Q: The target is the glucose subfamily IIA component of the PTS system from Enterococcus.

Target sequence: MIFGKKKGIFSPVKGEFIPLEEVADPVFAQKMMGDGVAVIPSSDEIVSPVVGTVTTIIEQKHALGLTMEGGQEVLVHMGIDTVELNGAPFEVYVKTGDHVEIGTPLAKMDRATVKVAGKDTVIMVIITGQQLNSHKLTKRTSVNQGDELGKL

Starting binder: SPLKERLEQLRELMYNPSEQLHIAFRKQKAGDKGVAQRIEDLAAELAALIQEFGEVNAAYQEEIARENQ

The predicted pose of the binder on its target:
Amino acid sequence: MIFGKKKGIFSPVKGEFIPLEEVADPVFAQKMMGDGVAVIPSSDEIVSPVVGTVTTIIEQKHALGLTMEGGQEVLVHMGIDTVELNGAPFEVYVKTGDHVEIGTPLAKMDRATVKVAGKDTVIMVIITGQQLNSHKLTKRTSVNQGDELGKL
Amino acid sequence: SPLKERLEQLRELMYNPSEQLHIAFRKQKAGDKGVAQRIEDLAAELAALIQEFGEVNAAYQEEIARENQ
């Protein structure tokens, strides 16, 4: 086990990191749900950004809730307004109660379907009601799946 | 556990004001000048729910820690 991995927040997808404040949705960008990170994806494969347990799978499959070992609640939200697509771009690979590690496959989000529908594909990782203790990146930066983005 | 049940309830309760905030912000961007008060009310509701969630979650984590001793 790598020291500090249980409190780390890692990129859920290959793509371009952007600060959460730059997301085109005020609820997320103003941190109304909590602090976090965002990645504009260049891949359809979405993996766990944390070590924890799956606690919620939203009916429309556009978002997943995870609880970290320390009790922190994490929302993985795939795209903006993608609830309106009623699950069409999403295939979820996990179920409530599953343990996940950094990189455990969570879902496929078909970016082509999202883009054809006119929706933003950004992937957000939100720590519900909390701030991160550290953000590793503060500017738009290319990232790979599993790159460290911050710590609680 | 009553604390665990409340956490589950709070997760569900936060969903509606979050969704209504997305809608209200879109209306405001489209020029609706009548939604500012609604945005304020919804933001306050969401903030109160998130605050309660944090308090209940902290208490639940303490409960789990005691049970594991």

A: All structures and effects described here are computed predictions, not measurements, and real binding may differ.

Q: What does F25I/L46M/Q61N do to the binder?

A: Predicted affinity is far lower. In the starting binder, F25 on helix 1 rests against target P26, V27 and M32, while L46 and Q61 on helix 2 meet target M33 and G71, respectively. The candidate cannot be placed reliably, and no single mutation can be blamed from this alone.

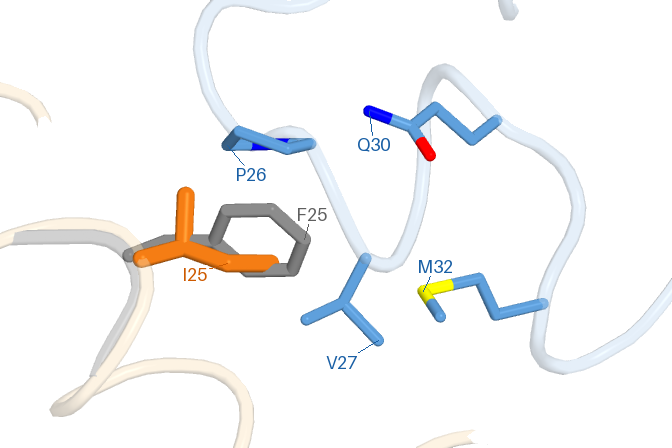
F25I is overlaid on the earlier pose near target P26, V27 and M32, with the old side chain gray, the new one orange and target residues blue. Here and below, any dashes link polar atoms that lie close in one sampled model; a bond that most other predictions lack is treated as absent in the text.

Q: What about A43L/I50R/F53A, all on helix 2?

A: It comes out far behind in the prediction. Binder A43 originally grazes target M32, I50 lies against target M33, and F53 against target E73. Putting a charge beside methionine and removing a ring may both be costly, but the new pose is too uncertain to tell.

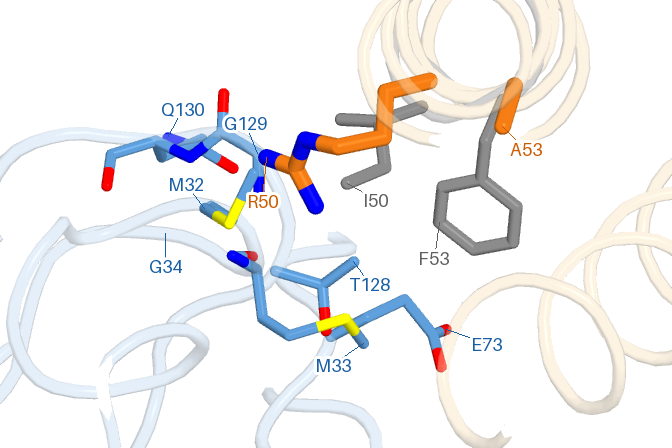
I50R/F53A is overlaid on the earlier pose near target M33, E73 and T128.

Q: And Y15E/L46V/F53Q?

A: This is a much poorer predicted binder, with no dependable pose. It adds an acid where binder Y15, on helix 1, brushes target Q60 and V83. It also shortens a side chain on target M33 and replaces the ring on target E73, plausibly eroding nonpolar contact.

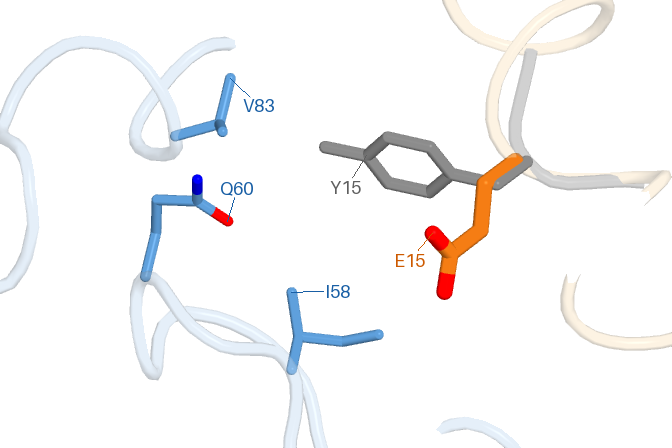
Y15E is overlaid on the earlier pose near target I58, Q60 and V83.

Q: How does F25H fare?

A: It is expected to hurt. Histidine keeps the contact with target P26 but loses V27 and M32. A smaller, more polar ring probably covers this hydrophobic patch less well.

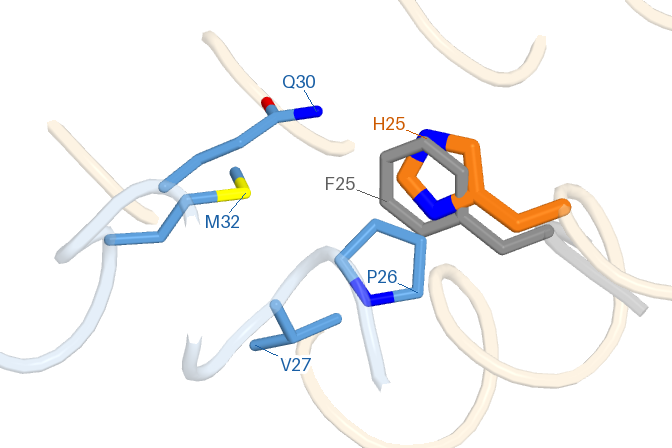
F25H is shown with target P26, V27 and M32.

Q: What happens with R11E/L21I/Q61V?

A: Predicted affinity falls sharply. Binder R11, on helix 1, forms a salt bridge with target E73, which glutamate might repel instead. The other mutations put beta-branched side chains where the binder meets target M32 and G71. Without a trustworthy pose, the cause stays open.

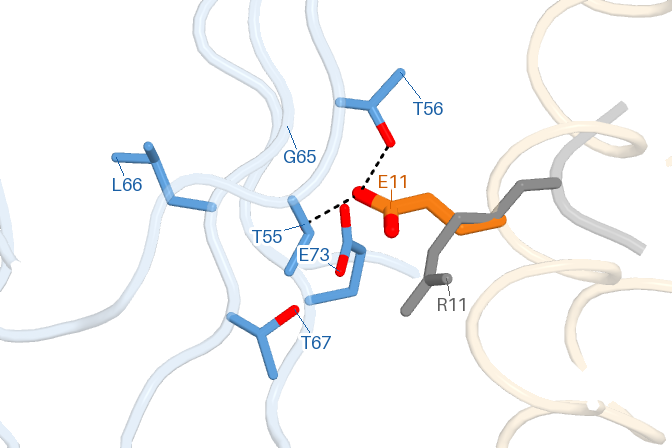
R11E is shown with target T55, T67 and E73.

Q: What does Y15T do?

A: It makes a poorer predicted binder. Tyrosine's light touch on target Q60 and V83 gives way to no lasting contact, suggesting that threonine is too short here.

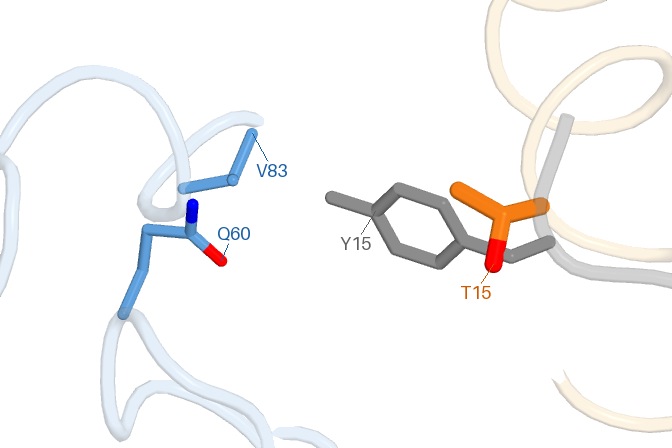
Y15T is shown with target Q60 and V83.

Q: And R11L?

A: It is predicted to be very damaging. Leucine still touches target E73 but cannot pair with its charge, and binder R26 loses its salt bridge to target E84. New packing elsewhere, on target D25, V27 and V83, does not compensate, so the charge pairs appear important.

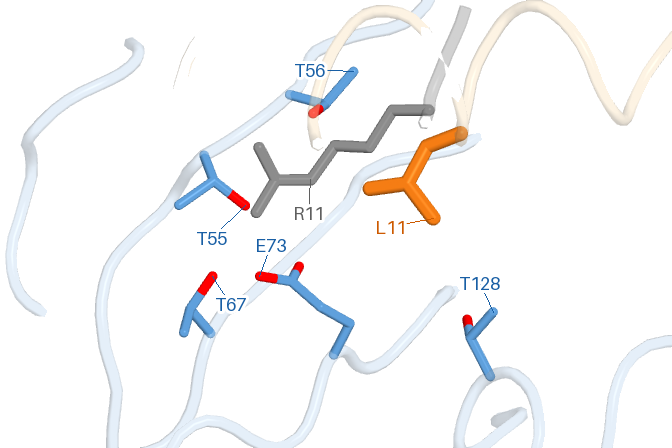
R11L is shown with target T55, T67 and E73.

Q: How about F25Q?

A: The candidate falls far behind in the prediction and has no reliable placement. A flexible polar amide is presumably a poor substitute for a phenyl ring against target P26, V27 and M32.

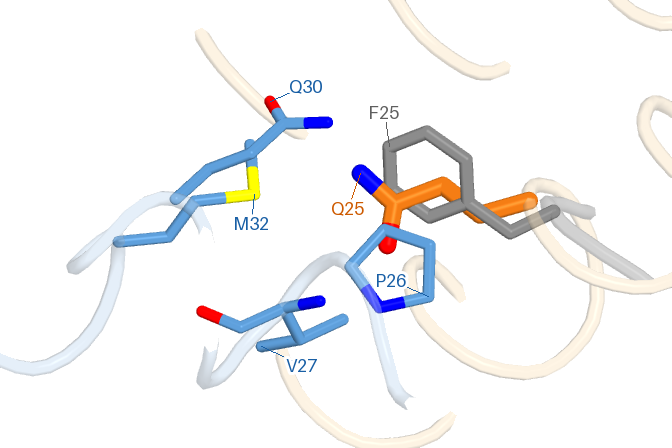
F25Q is overlaid on the earlier pose near target P26, V27 and M32.

Q: What comes of F25Y/A43L/Q61L?

A: Predicted affinity is much lower. The binder gains a hydroxyl at the target's hydrophobic patch, adds bulk near target M32 and loses an amide beside target G71. The pose is uncertain, and these effects cannot be separated.

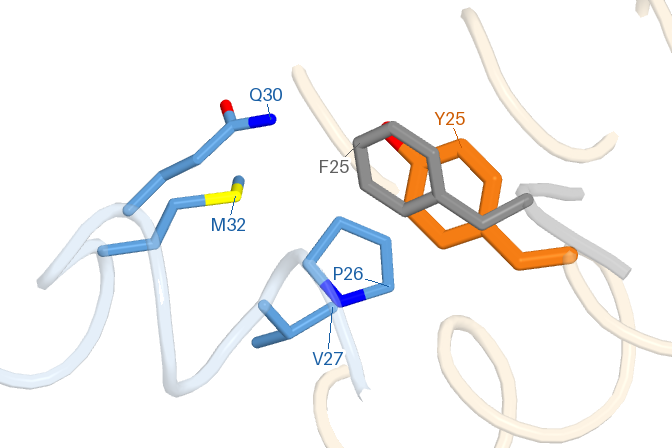
F25Y is shown with target P26, V27 and M32.

Q: What about Y15F?

A: It is predicted to be tolerated, with about the same affinity, so the start remains the running best. Phenylalanine settles against target I58, whereas tyrosine only skims Q60 and V83, and binder R11 gains contact with target T55. Taken with Y15T, this suggests the ring matters more than the hydroxyl in the starting design.

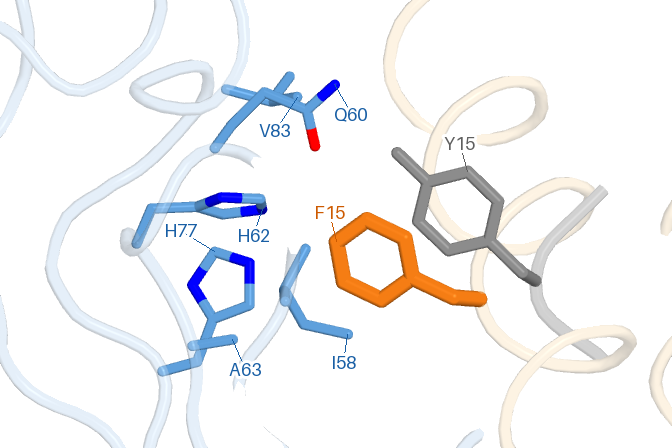
Y15F is shown with target I58, Q60 and V83.

Q: And E19I, on helix 1?

A: It is expected to hurt badly, and the binder is no longer placed with confidence. The original glutamate hardly reaches target V83, so the contacts do not explain such a large loss.

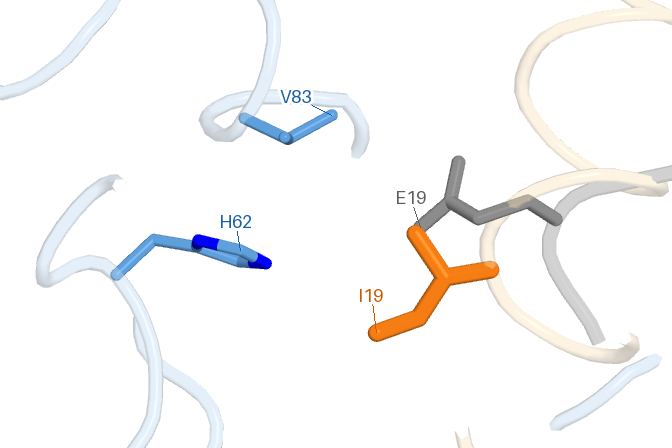
E19I is shown with target H62 and V83.

Q: What does F25I do alone?

A: It gives a far poorer predicted binder, without a settled pose. Isoleucine is hydrophobic too, so target P26, V27 and M32 seem to need phenylalanine's reach or flat face as well.

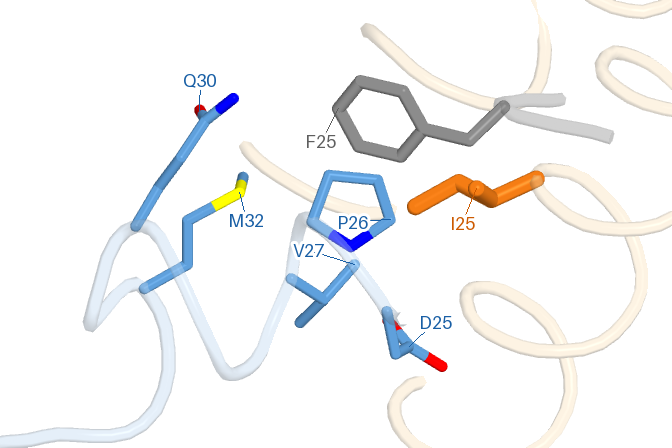
F25I is shown with target D25, P26, V27 and M32.

Q: How does I50T compare?

A: Predicted affinity is lower. Isoleucine sits against target M33, while threonine only grazes M32, M33 and G129. Binder L21 also loses target M32, although binder A43 picks it up and F53 reaches target T128. The smaller side chain probably leaves this spot underfilled.

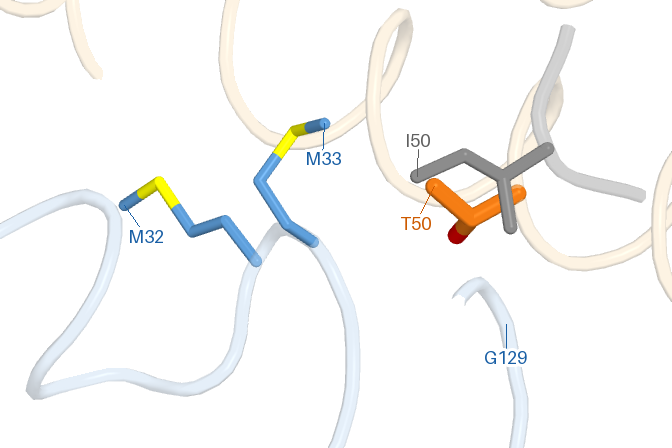
I50T is shown with target M32, M33 and G129.

Q: What about E12P, on helix 1?

A: It comes out ahead in the prediction and becomes the running best. Neither residue holds a contact with the target, but neighbouring R11 now touches target T55 and hydrogen bonds to T67, and binder H22 packs against target D25. Proline restricts the backbone and often disrupts helices, so the gain may reflect a local change in shape.

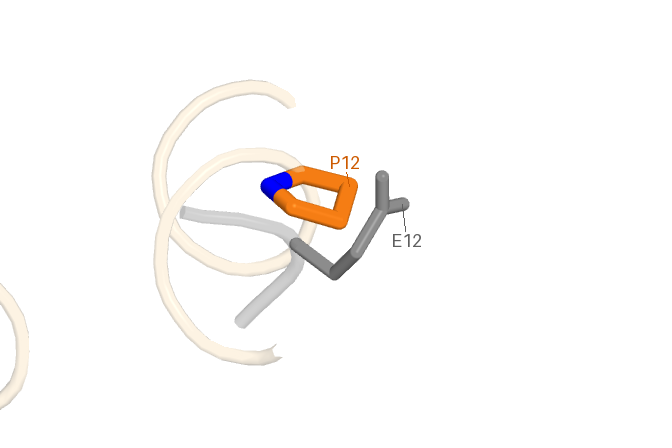
E12P is shown with no target residue close enough to draw.

Q: With E12P kept, what does S18M/I23K/F53Y do?

A: Predicted affinity is higher, and all three mutations join the running best. On helix 1, S18 only brushes target V27 and M33, whereas the longer, nonpolar M18 nestles against F28, M33 and L75. Binder Y53 keeps the ring on target E73 and adds a hydrogen bond to the G71 backbone. Position 23 makes no steady contact before or after.

Elsewhere, binder Y15 gains a hydrogen bond to target E73 and I50 reaches target T128 and G129, while binder N57 loses its bond to G71 and H22 its packing on D25. M18 and Y53 are plausible contributors, but neither is isolated.

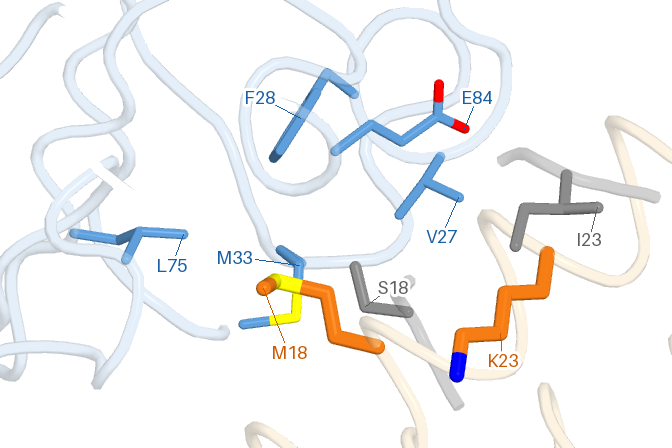
S18M/I23K is shown with target F28, M33, L75 and E84.

Q: What happens if Q61T is added?

A: It is predicted to be strongly damaging. In the running best, Q61 touches target G70 and hydrogen bonds to its backbone, while threonine scarcely reaches G70 or Q72. Despite some new contacts elsewhere, binder Y15, M18 and F25 lose target L75, F28 and M32, respectively. Glutamine's length may help seat the whole binder.

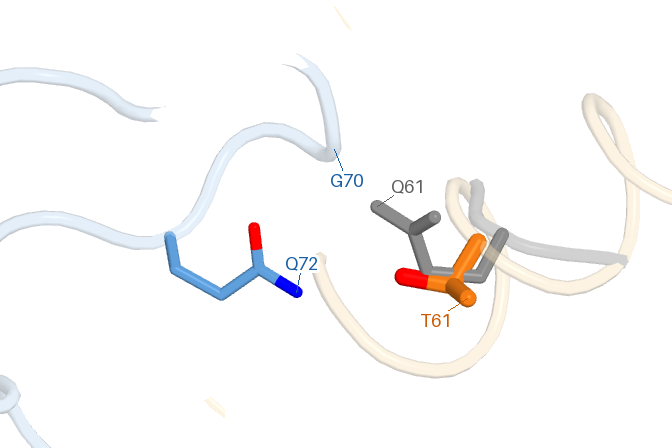
Q61T is shown near target G70 and Q72, with the old binder overlaid on the new pose.

Q: And E19G/I50H/N57Q?

A: The candidate comes out about level in the prediction and is not carried forward. Glycine gives up the hydrogen bond that binder E19 now makes to target H62. Binder H50 keeps target M33 and G129 but loses T128. Binder Q57 retains target G70 and G71, adding contact with Q72 and a hydrogen bond to Q130, while binder Q61 loses its hold on G70. Gains and losses may cancel.

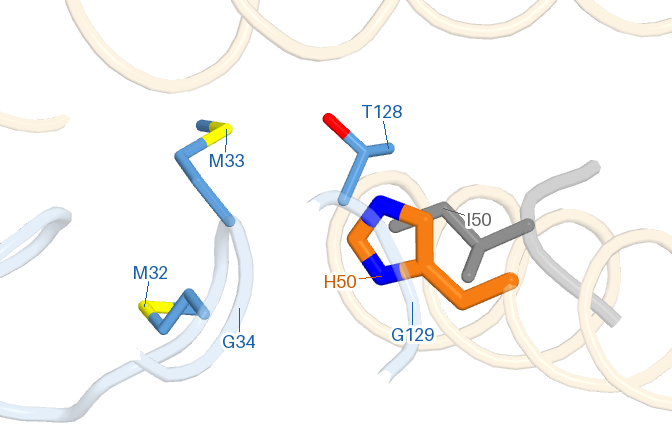
I50H is shown with target M33, T128 and G129.

Q: How does P17T fare?

A: It is predicted to be advantageous and is kept. Neither residue has a steady target contact, though binder L21 gains one with target V27. Removing this proline may let helix 1 sit more favorably, but the contacts alone do not establish why.

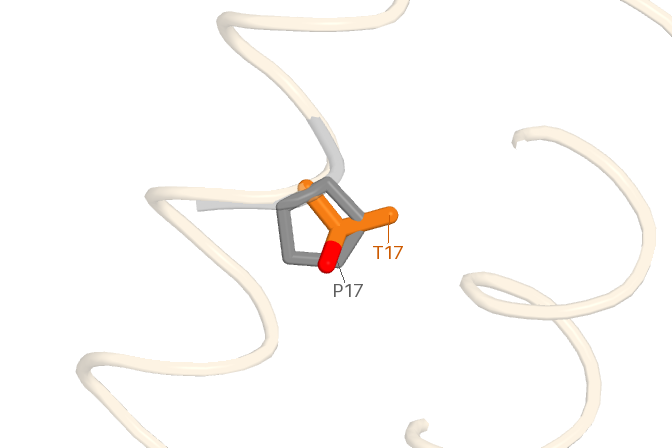
P17T is shown with no target residue close enough to draw.

Q: Which design is best overall?

A: The one carrying E12P/P17T/S18M/I23K/F53Y. It is a far better predicted binder than the start, with a confidently modelled interface.

Final binder: SPLKERLEQLRPLMYNTMEQLHKAFRKQKAGDKGVAQRIEDLAAELAALIQEYGEVNAAYQEEIARENQ

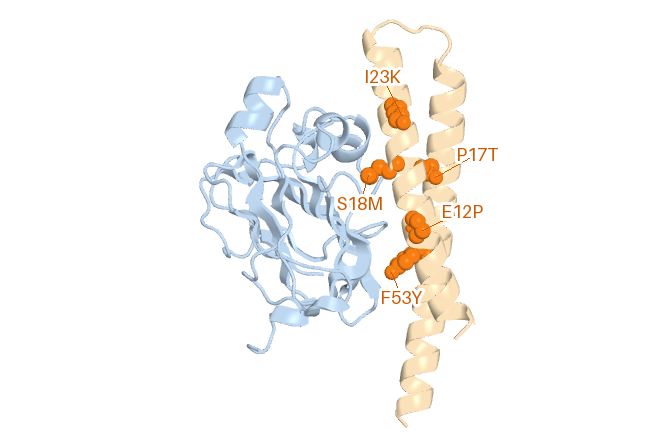
The final complex shows the target in pale blue and the binder in pale orange, with side chains changed from the start as orange spheres.

Q: What does this target want from a binder?

A: The predictions favor a hydrophobic centre on helix 1. Binder F25 covers target P26, V27 and M32, supported by L21. Binder M18 reaches target F28, M33 and L75, and the aromatic Y15 lies against target M33, I58 and L75. From helix 2, the bulky L46 and I50 also meet target M33.

Around that centre, they favor matched polar groups. Binder R11 pairs with target E73, R26 pairs with target D81 and E84, and H22 hydrogen bonds to target D25. Binder Y53, N57 and Q61 hydrogen bond to the target backbone at G70 and G71. Proline at binder position 12 and threonine at 17 are expected to help without steady contacts of their own.

The predictions argue against replacing binder F25, removing the charge of R11, shortening Y15, I50 or Q61 to threonine, or putting isoleucine at position 19.